Student: The target is a Barstar family protein from an Alphaproteobacteria bacterium: MAWDVVQINCDAIVDERSFHEEFAQAFGFPDQYDYTTVSWLKLLSQLDNAEKRLTAVYCEPNEVITIELLNVAAFAARCPEQMTLCIEGVAYINWARIEQDLKPVLALAFYGQQYYDLSDF

The starting minibinder is: MKILIKKIESYGYDEYELSLEDGDGVLLVIKVQFPNDDDDDDDDDEEEEALLEFVLDTLERLARRR

Here is the predicted structure of the unmutated complex.
Amino acid sequence: MAWDVVQINCDAIVDERSFHEEFAQAFGFPDQYDYTTVSWLKLLSQLDNAEKRLTAVYCEPNEVITIELLNVAAFAARCPEQMTLCIEGVAYINWARIEQDLKPVLALAFYGQQYYDLSDF
Amino acid sequence: MKILIKKIESYGYDEYELSLEDGDGVLLVIKVQFPNDDDDDDDDDEEEEALLEFVLDTLERLARRR
Repeated sequence: MAWDVVQINCDAIVDERSFHEEFAQAFGFPDQYDYTTVSWLKLLSQLDNAEKRLTAVYCEPNEVITIELLNVAAFAARCPEQMTLCIEGVAYINWARIEQDLKPVLALAFYGQQYYDLSDF
Repeated sequence: MKILIKKIESYGYDEYELSLEDGDGVLLVIKVQFPNDDDDDDDDDEEEEALLEFVLDTLERLARRR
């Protein structure tokens, strides 16, 4: 089953470990995930490879999964290094795929303040 | 590498679309959204500007590394 959006509430992210925990939960990383940036990059770069069953979340070929980050203004102030990793890591993933003649696999959506009023519909 | 910015106005919120591009195509699309309601609260503008500045600064650093 293909996905087009993964939503993460950044209020749950307060450090490097919780950053990895929230992504692992949202994407369904393997139980043996080692909570490292290298593994984070490797797993997210293969979201279109449903055959390997590396994650619970997949995208269709030539489509992207948008990571929706909620409450991101507070997150950027609280955890600027993790916010930077999110931006730079996704850019790196897409760039590495393009160099291998593959399509980008990720996009980002930042909801700076409470998105809840819109999403409560 | 270059950065493109597009503001999209819609009822209830302001939205910006930022793109990081190079000669091989679009590397990353980032949406930044803030609620825009009818009350006259200027505090929202400061948080929006800070977030946009953070995102732009990060994209500019990425563009320079290439």

Tutor: All structures and binding outcomes here are computed predictions, with no assay behind them.

Student: The first trial swaps the binder's L to V at position 27 and L to I at 62. Strand residue L27 touches the target's N94 and W95; helix residue L62 touches its E88. Does this cost any predicted binding?

Tutor: No, predicted binding improves, making this the baseline. Both new side chains reach target A91, and I62 adds I87. Branching near the backbone may fit this helix face better, though neither swap is tested alone.

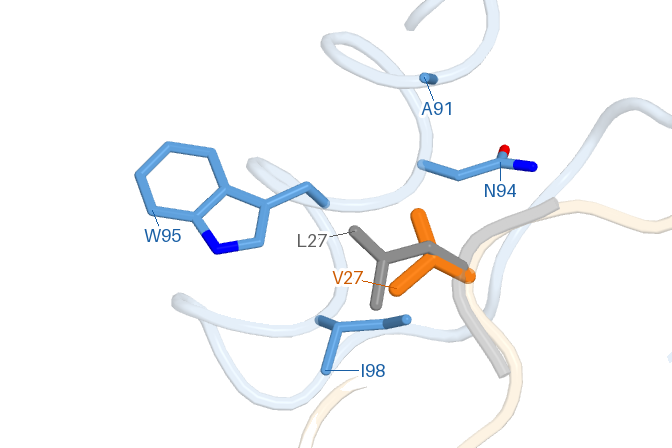
Binder L to V at 27, old side chain gray and new orange, with target A91, N94, W95 and I98 in blue. These views use one predicted model apiece and draw its polar contacts as dashes; some don't hold up in repeat predictions, and the text doesn't count them.

Student: Next come D to K at 24, K to M at 31, P to E at 35 and L to V at 51. Loop residue D24 has no steady partner, K31 meets target L108 through Y111, P35 meets Q113, and L51 meets V72. Should these go into affinity maturation?

Tutor: Yes, they boost predicted binding and join the baseline. K24 lies against target I98 and forms a salt bridge with D101, while V51 adds A73. M31 loses Y111 but keeps its backbone hydrogen bonds. The charge pairing plausibly helps.

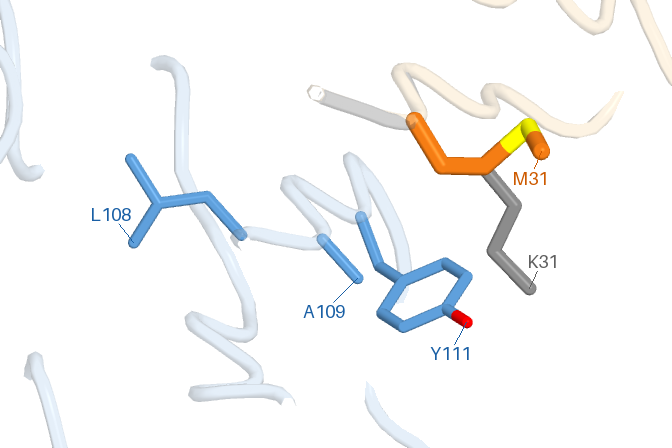
Binder K to M at 31, beside target L108, A109 and Y111.

Student: Is the binder expected to be worse after L to K at 20 and F to A at 54? L20 grazes target A91; helix residue F54 covers P80, M83, T84 and I87.

Tutor: Yes, far worse in the prediction, with no reliable placement on the target. Alanine probably leaves that patch uncovered, and lysine may disturb the binder's core.

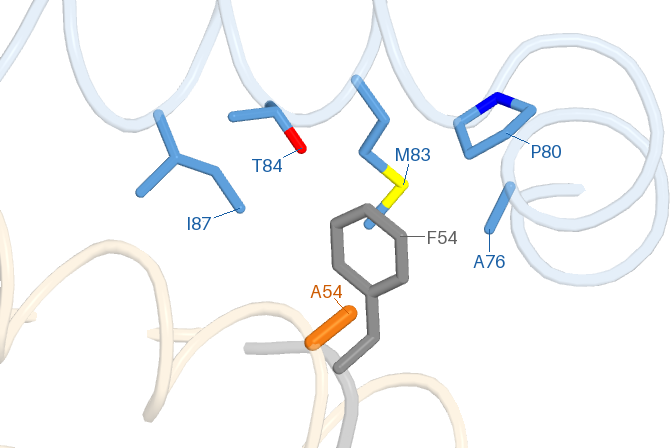
Binder F to A at 54, overlaid on the baseline pose, with target P80, M83, T84 and I87.

Student: Might L to H at 20, D to E at 22, V to I at 32 and T to L at 58 weaken modelled binding? L20 skims target A91, D22 sits near like-charged E99, V32 touches F110, and T58 touches I87.

Tutor: Yes, predicted binding falls sharply, and no convincing complex forms. Larger residues at 32 and 58 may crowd the interface, but the culprit is uncertain.

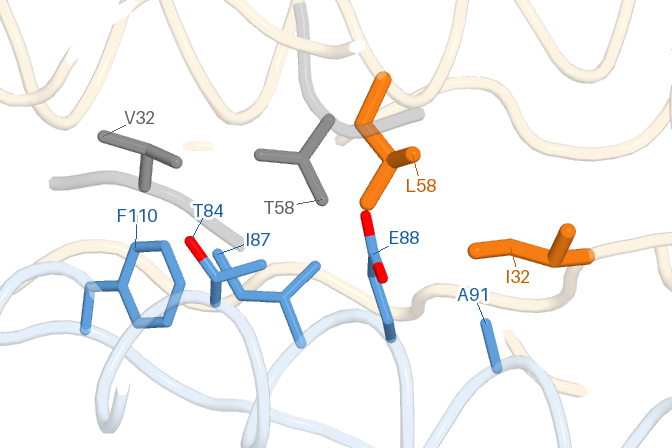
Binder T to L at 58 and V to I at 32, near target I87 and F110.

Student: Do L to W at 28 and I to W at 62 cost anything? L28 rests on target V90, A91 and L108, and I62 on E88 and A91.

Tutor: Yes, much predicted binding is lost. W28 adds target I87 and N94, and W62 adds Y92 and W95, but binder M1, K24 and V27 each lose a contact. The bulky rings probably displace their neighbors.

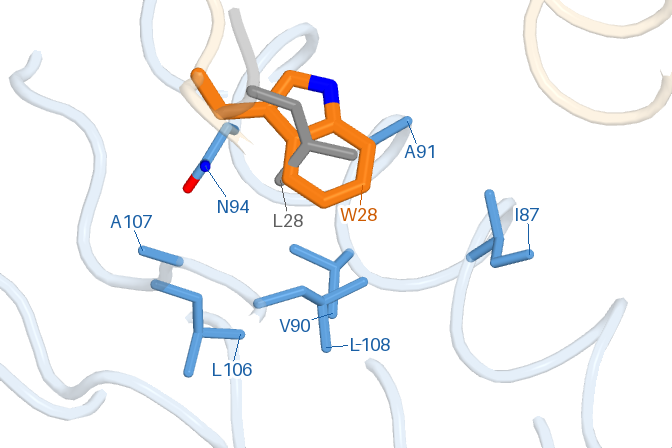
Binder L to W at 28, among target I87, V90, A91, N94 and L108.

Student: Should we adopt I to S at 30, E to K at 35, V to L at 51 and I to M at 62? I30 touches target L108 and F110, E35 touches Q113, V51 meets V72 and A73, and I62 meets E88 and A91.

Tutor: No, they badly undermine predicted binding. L51 and M62 keep the same partners, but K35 only brushes Q113 and S30 loses F110. Small, polar serine likely suits that greasy strand poorly.

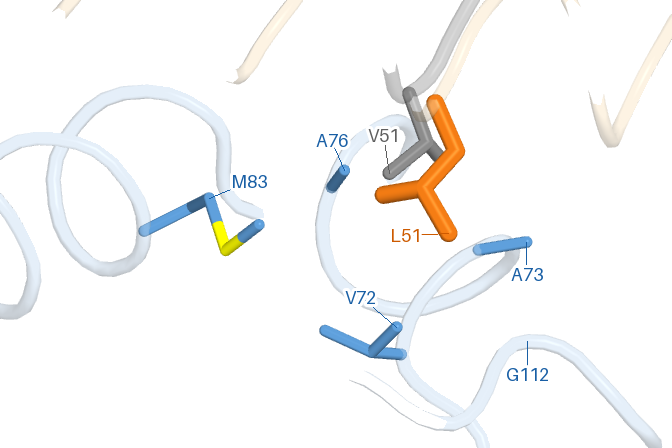
Binder V to L at 51, beside target V72 and A73.

Student: Is it worse with V to F at 26, Q to F at 33 and E to Q at 47? V26 grazes target I98 and P104, and E47 touches A73. Q33 pairs with the backbone of F110 and G112, touches Y111 and hydrogen-bonds to Q113.

Tutor: Yes, it is predicted to bind far worse. F26 and Q47 gain nothing, and F33 loses the Q113 bond. That may contribute, though the contacts hardly explain so large a drop.

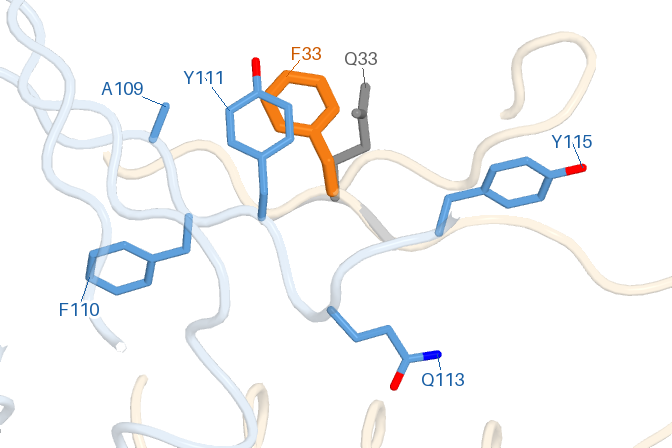
Binder Q to F at 33, near target F110, Y111 and Q113.

Student: I wonder whether E to D at 17, V to L at 27 and V to F at 29 are expected to weaken it. E17 has no steady contact, V27 nestles against target A91, N94 and W95, and V29 pairs with L108's backbone.

Tutor: They do weaken predicted binding. F29 keeps the pairing, but L27 loses A91, and binder K24 trades target D101 for E99. This fits the earlier suggestion that valine suits 27.

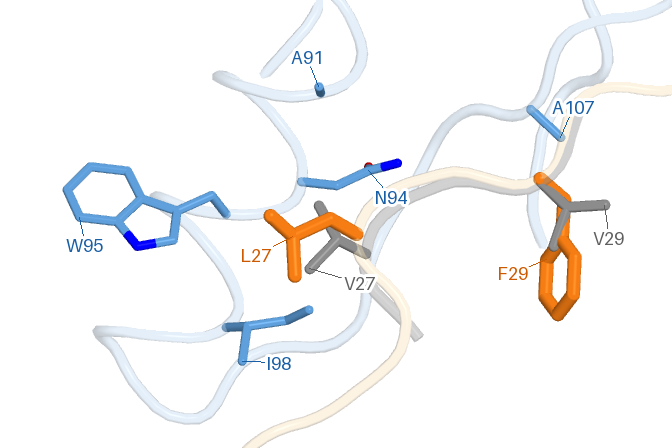
Binder V to L at 27 and V to F at 29, near target A91, N94, W95 and A107.

Student: Is there a cost to V to A at 27, in that same spot, plus R to L at 61, which skims target T84 and E88?

Tutor: Yes, a large predicted one. A27 loses packing against A91 and N94, L61 has no steady partner, and binder K24 leaves I98 and D101. Alanine may be too small where leucine seemed too long.

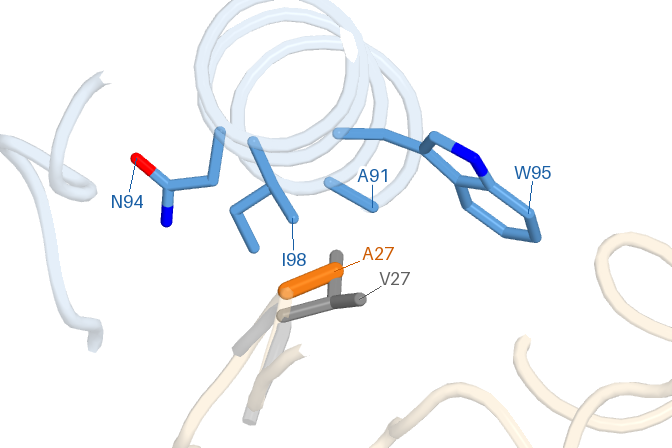
Binder V to A at 27, beside target A91, N94 and W95.

Student: Should V to W at 29, M to P at 31, V to K at 32 and Q to W at 33 go forward? This stretch runs along target L108 through Q113.

Tutor: No, predicted binding collapses, leaving no trustworthy pose. Proline lacks the backbone NH needed for strand pairing, and lysine puts charge against F110; either could be responsible.

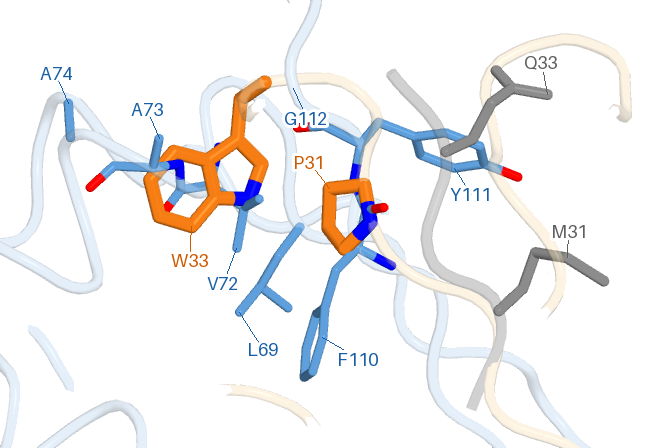
Binder Q to W at 33 and M to P at 31, overlaid on the baseline pose, near target F110, Y111 and G112.

Student: Is it predicted to bind worse after Y to R at 13, K to R at 24 and I to Q at 30? Y13 brushes target Q113, K24 meets I98 and D101, and I30 lies on L108 and F110.

Tutor: Yes, far worse by prediction, with no dependable docking. As with serine, a polar residue at 30 is a likely problem.

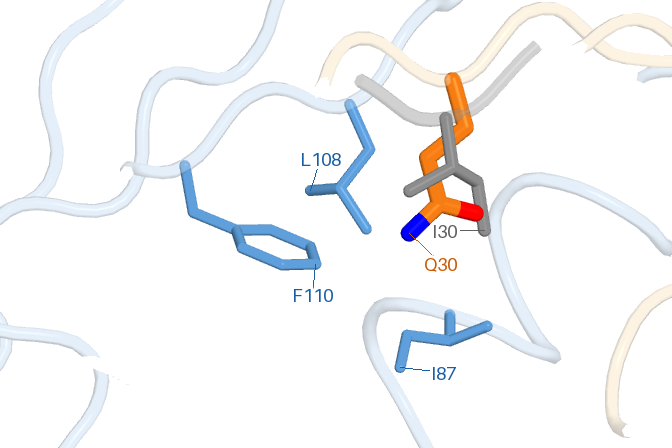
Binder I to Q at 30, beside target I87, L108 and F110.

Student: Would M to I at 1, V to I at 26, F to E at 34 and F to L at 54 weaken computed binding? M1 touches target W95, V26 grazes I98 and P104, F34 covers V72, A73 and G112, and F54 covers the P80 patch.

Tutor: Yes, severely in the model, which finds no convincing arrangement. Glutamate puts charge on a nonpolar surface, and leucine may not replace the flat ring at 54.

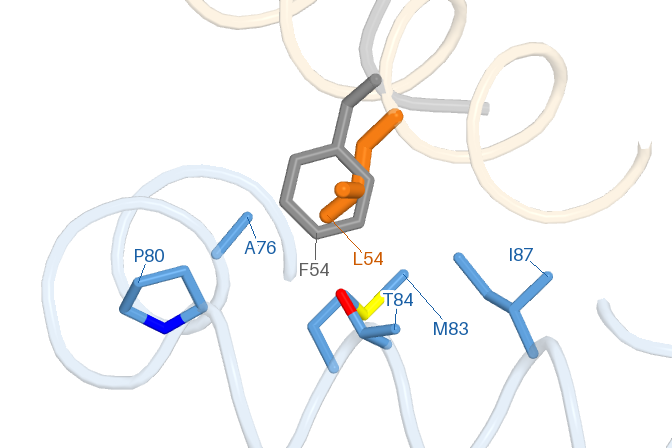
Binder F to L at 54, near target P80, M83, T84 and I87.

Student: Do we lose anything with D to M at 22, D to G at 41 and R to H at 66? D22 sits near target E99; the two loop residues lack steady contacts.

Tutor: No, predicted binding holds about level, and the baseline stays. The charge repulsion disappears, and M22 and H66 reach target W95, but binder M1 and V27 lose contacts. These effects may cancel.

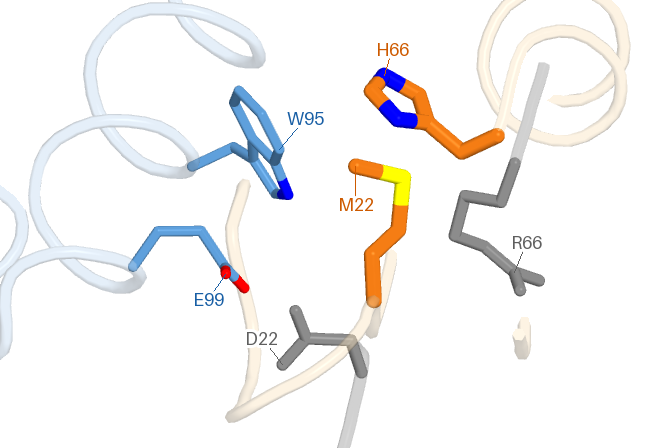
Binder D to M at 22 and R to H at 66, with target W95 and E99.

Student: Are V to M at 29, M to V at 31, T to E at 58 and L to Q at 59 worth keeping? The first two pair with the target's strand; T58 touches its I87 and L59 grazes it.

Tutor: No, modelled binding suffers greatly, and no reliable pose emerges. Polar residues facing hydrophobic I87 are plausible culprits.

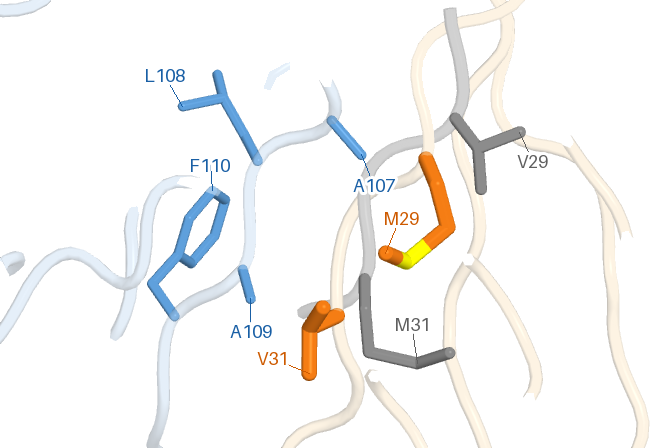
Binder M to V at 31 and V to M at 29, along target A107 through F110.

Student: Is it worse after L to T at 4, F to H at 54 and R to H at 66? Only F54 has steady contacts, with target P80, M83, T84 and I87.

Tutor: No, it is predicted to bind better and becomes the baseline. H54 still rests on P80 and M83, and hydrogen-bonds to T84 and P80's backbone. T4 has no steady partner and H66 only skims W95, so the polar ring is the likeliest contributor.

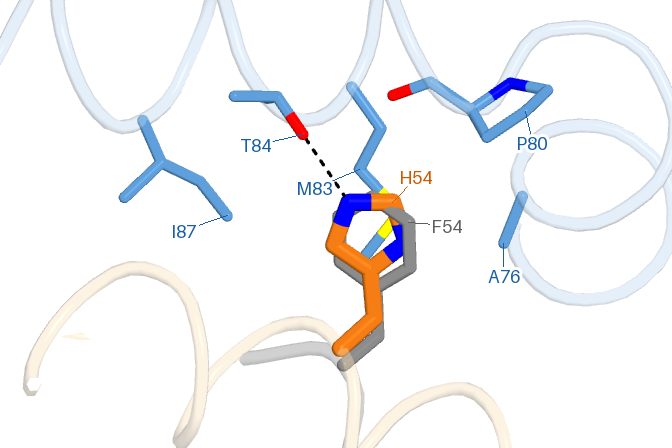
Binder F to H at 54, with target P80, M83, T84 and I87.

Student: Could K to R at 24 and F to H at 34 weaken modelled binding? K24 meets target I98 and D101; F34 covers V72, A73 and G112.

Tutor: Yes, predicted binding drops. R24 trades D101 for E99 and adds hydrogen bonds to the target's backbone, but H34 loses steady contact. This patch probably prefers a hydrophobic ring.

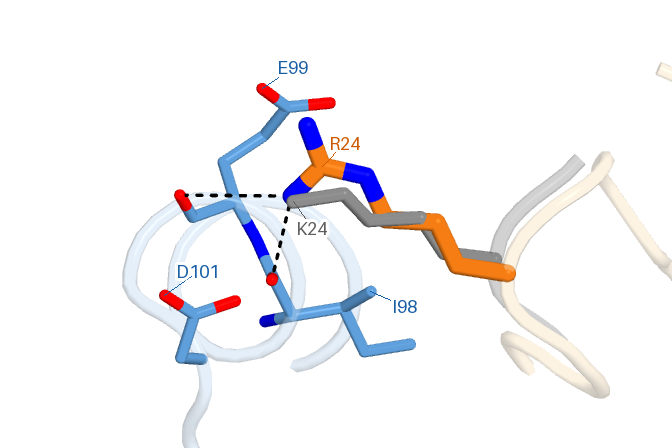
Binder K to R at 24, near target I98, E99 and D101.

Student: Which design is best overall?

Tutor: The one that gained H54, T4 and H66, predicted to bind far better than the start: MKITIKKIESYGYDEYELSLEDGKGVVLVIMVQFENDDDDDDDDDEEEEAVLEHVLDTLERIARRH

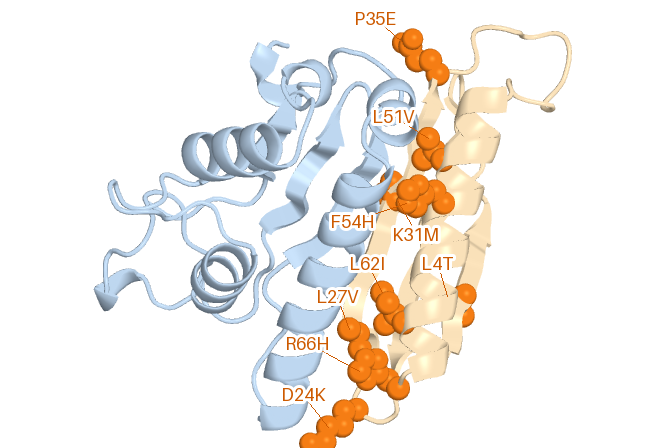
The final complex, target pale blue and binder pale orange, with changed side chains as orange spheres.

Student: So what does this target want?

Tutor: The predictions favor a binder strand whose positions 29, 31 and 33 pair with the backbone of target L108, F110 and G112. Around it, they favor valine at 27, medium hydrophobic residues at 28, 30 and 32, glutamine at 33 for Q113, phenylalanine at 34, and lysine at 24 for D101.

On the binder's helix, they favor compact branched residues at 51, 58 and 62, histidine at 54, and arginines at 61 and 65 pairing with target E88.

They disfavor proline in the paired strand, polar residues at 30 or 34, tryptophans at 28 and 62, and losing the ring at 54. Every trial combines swaps, so these individual preferences remain inferences.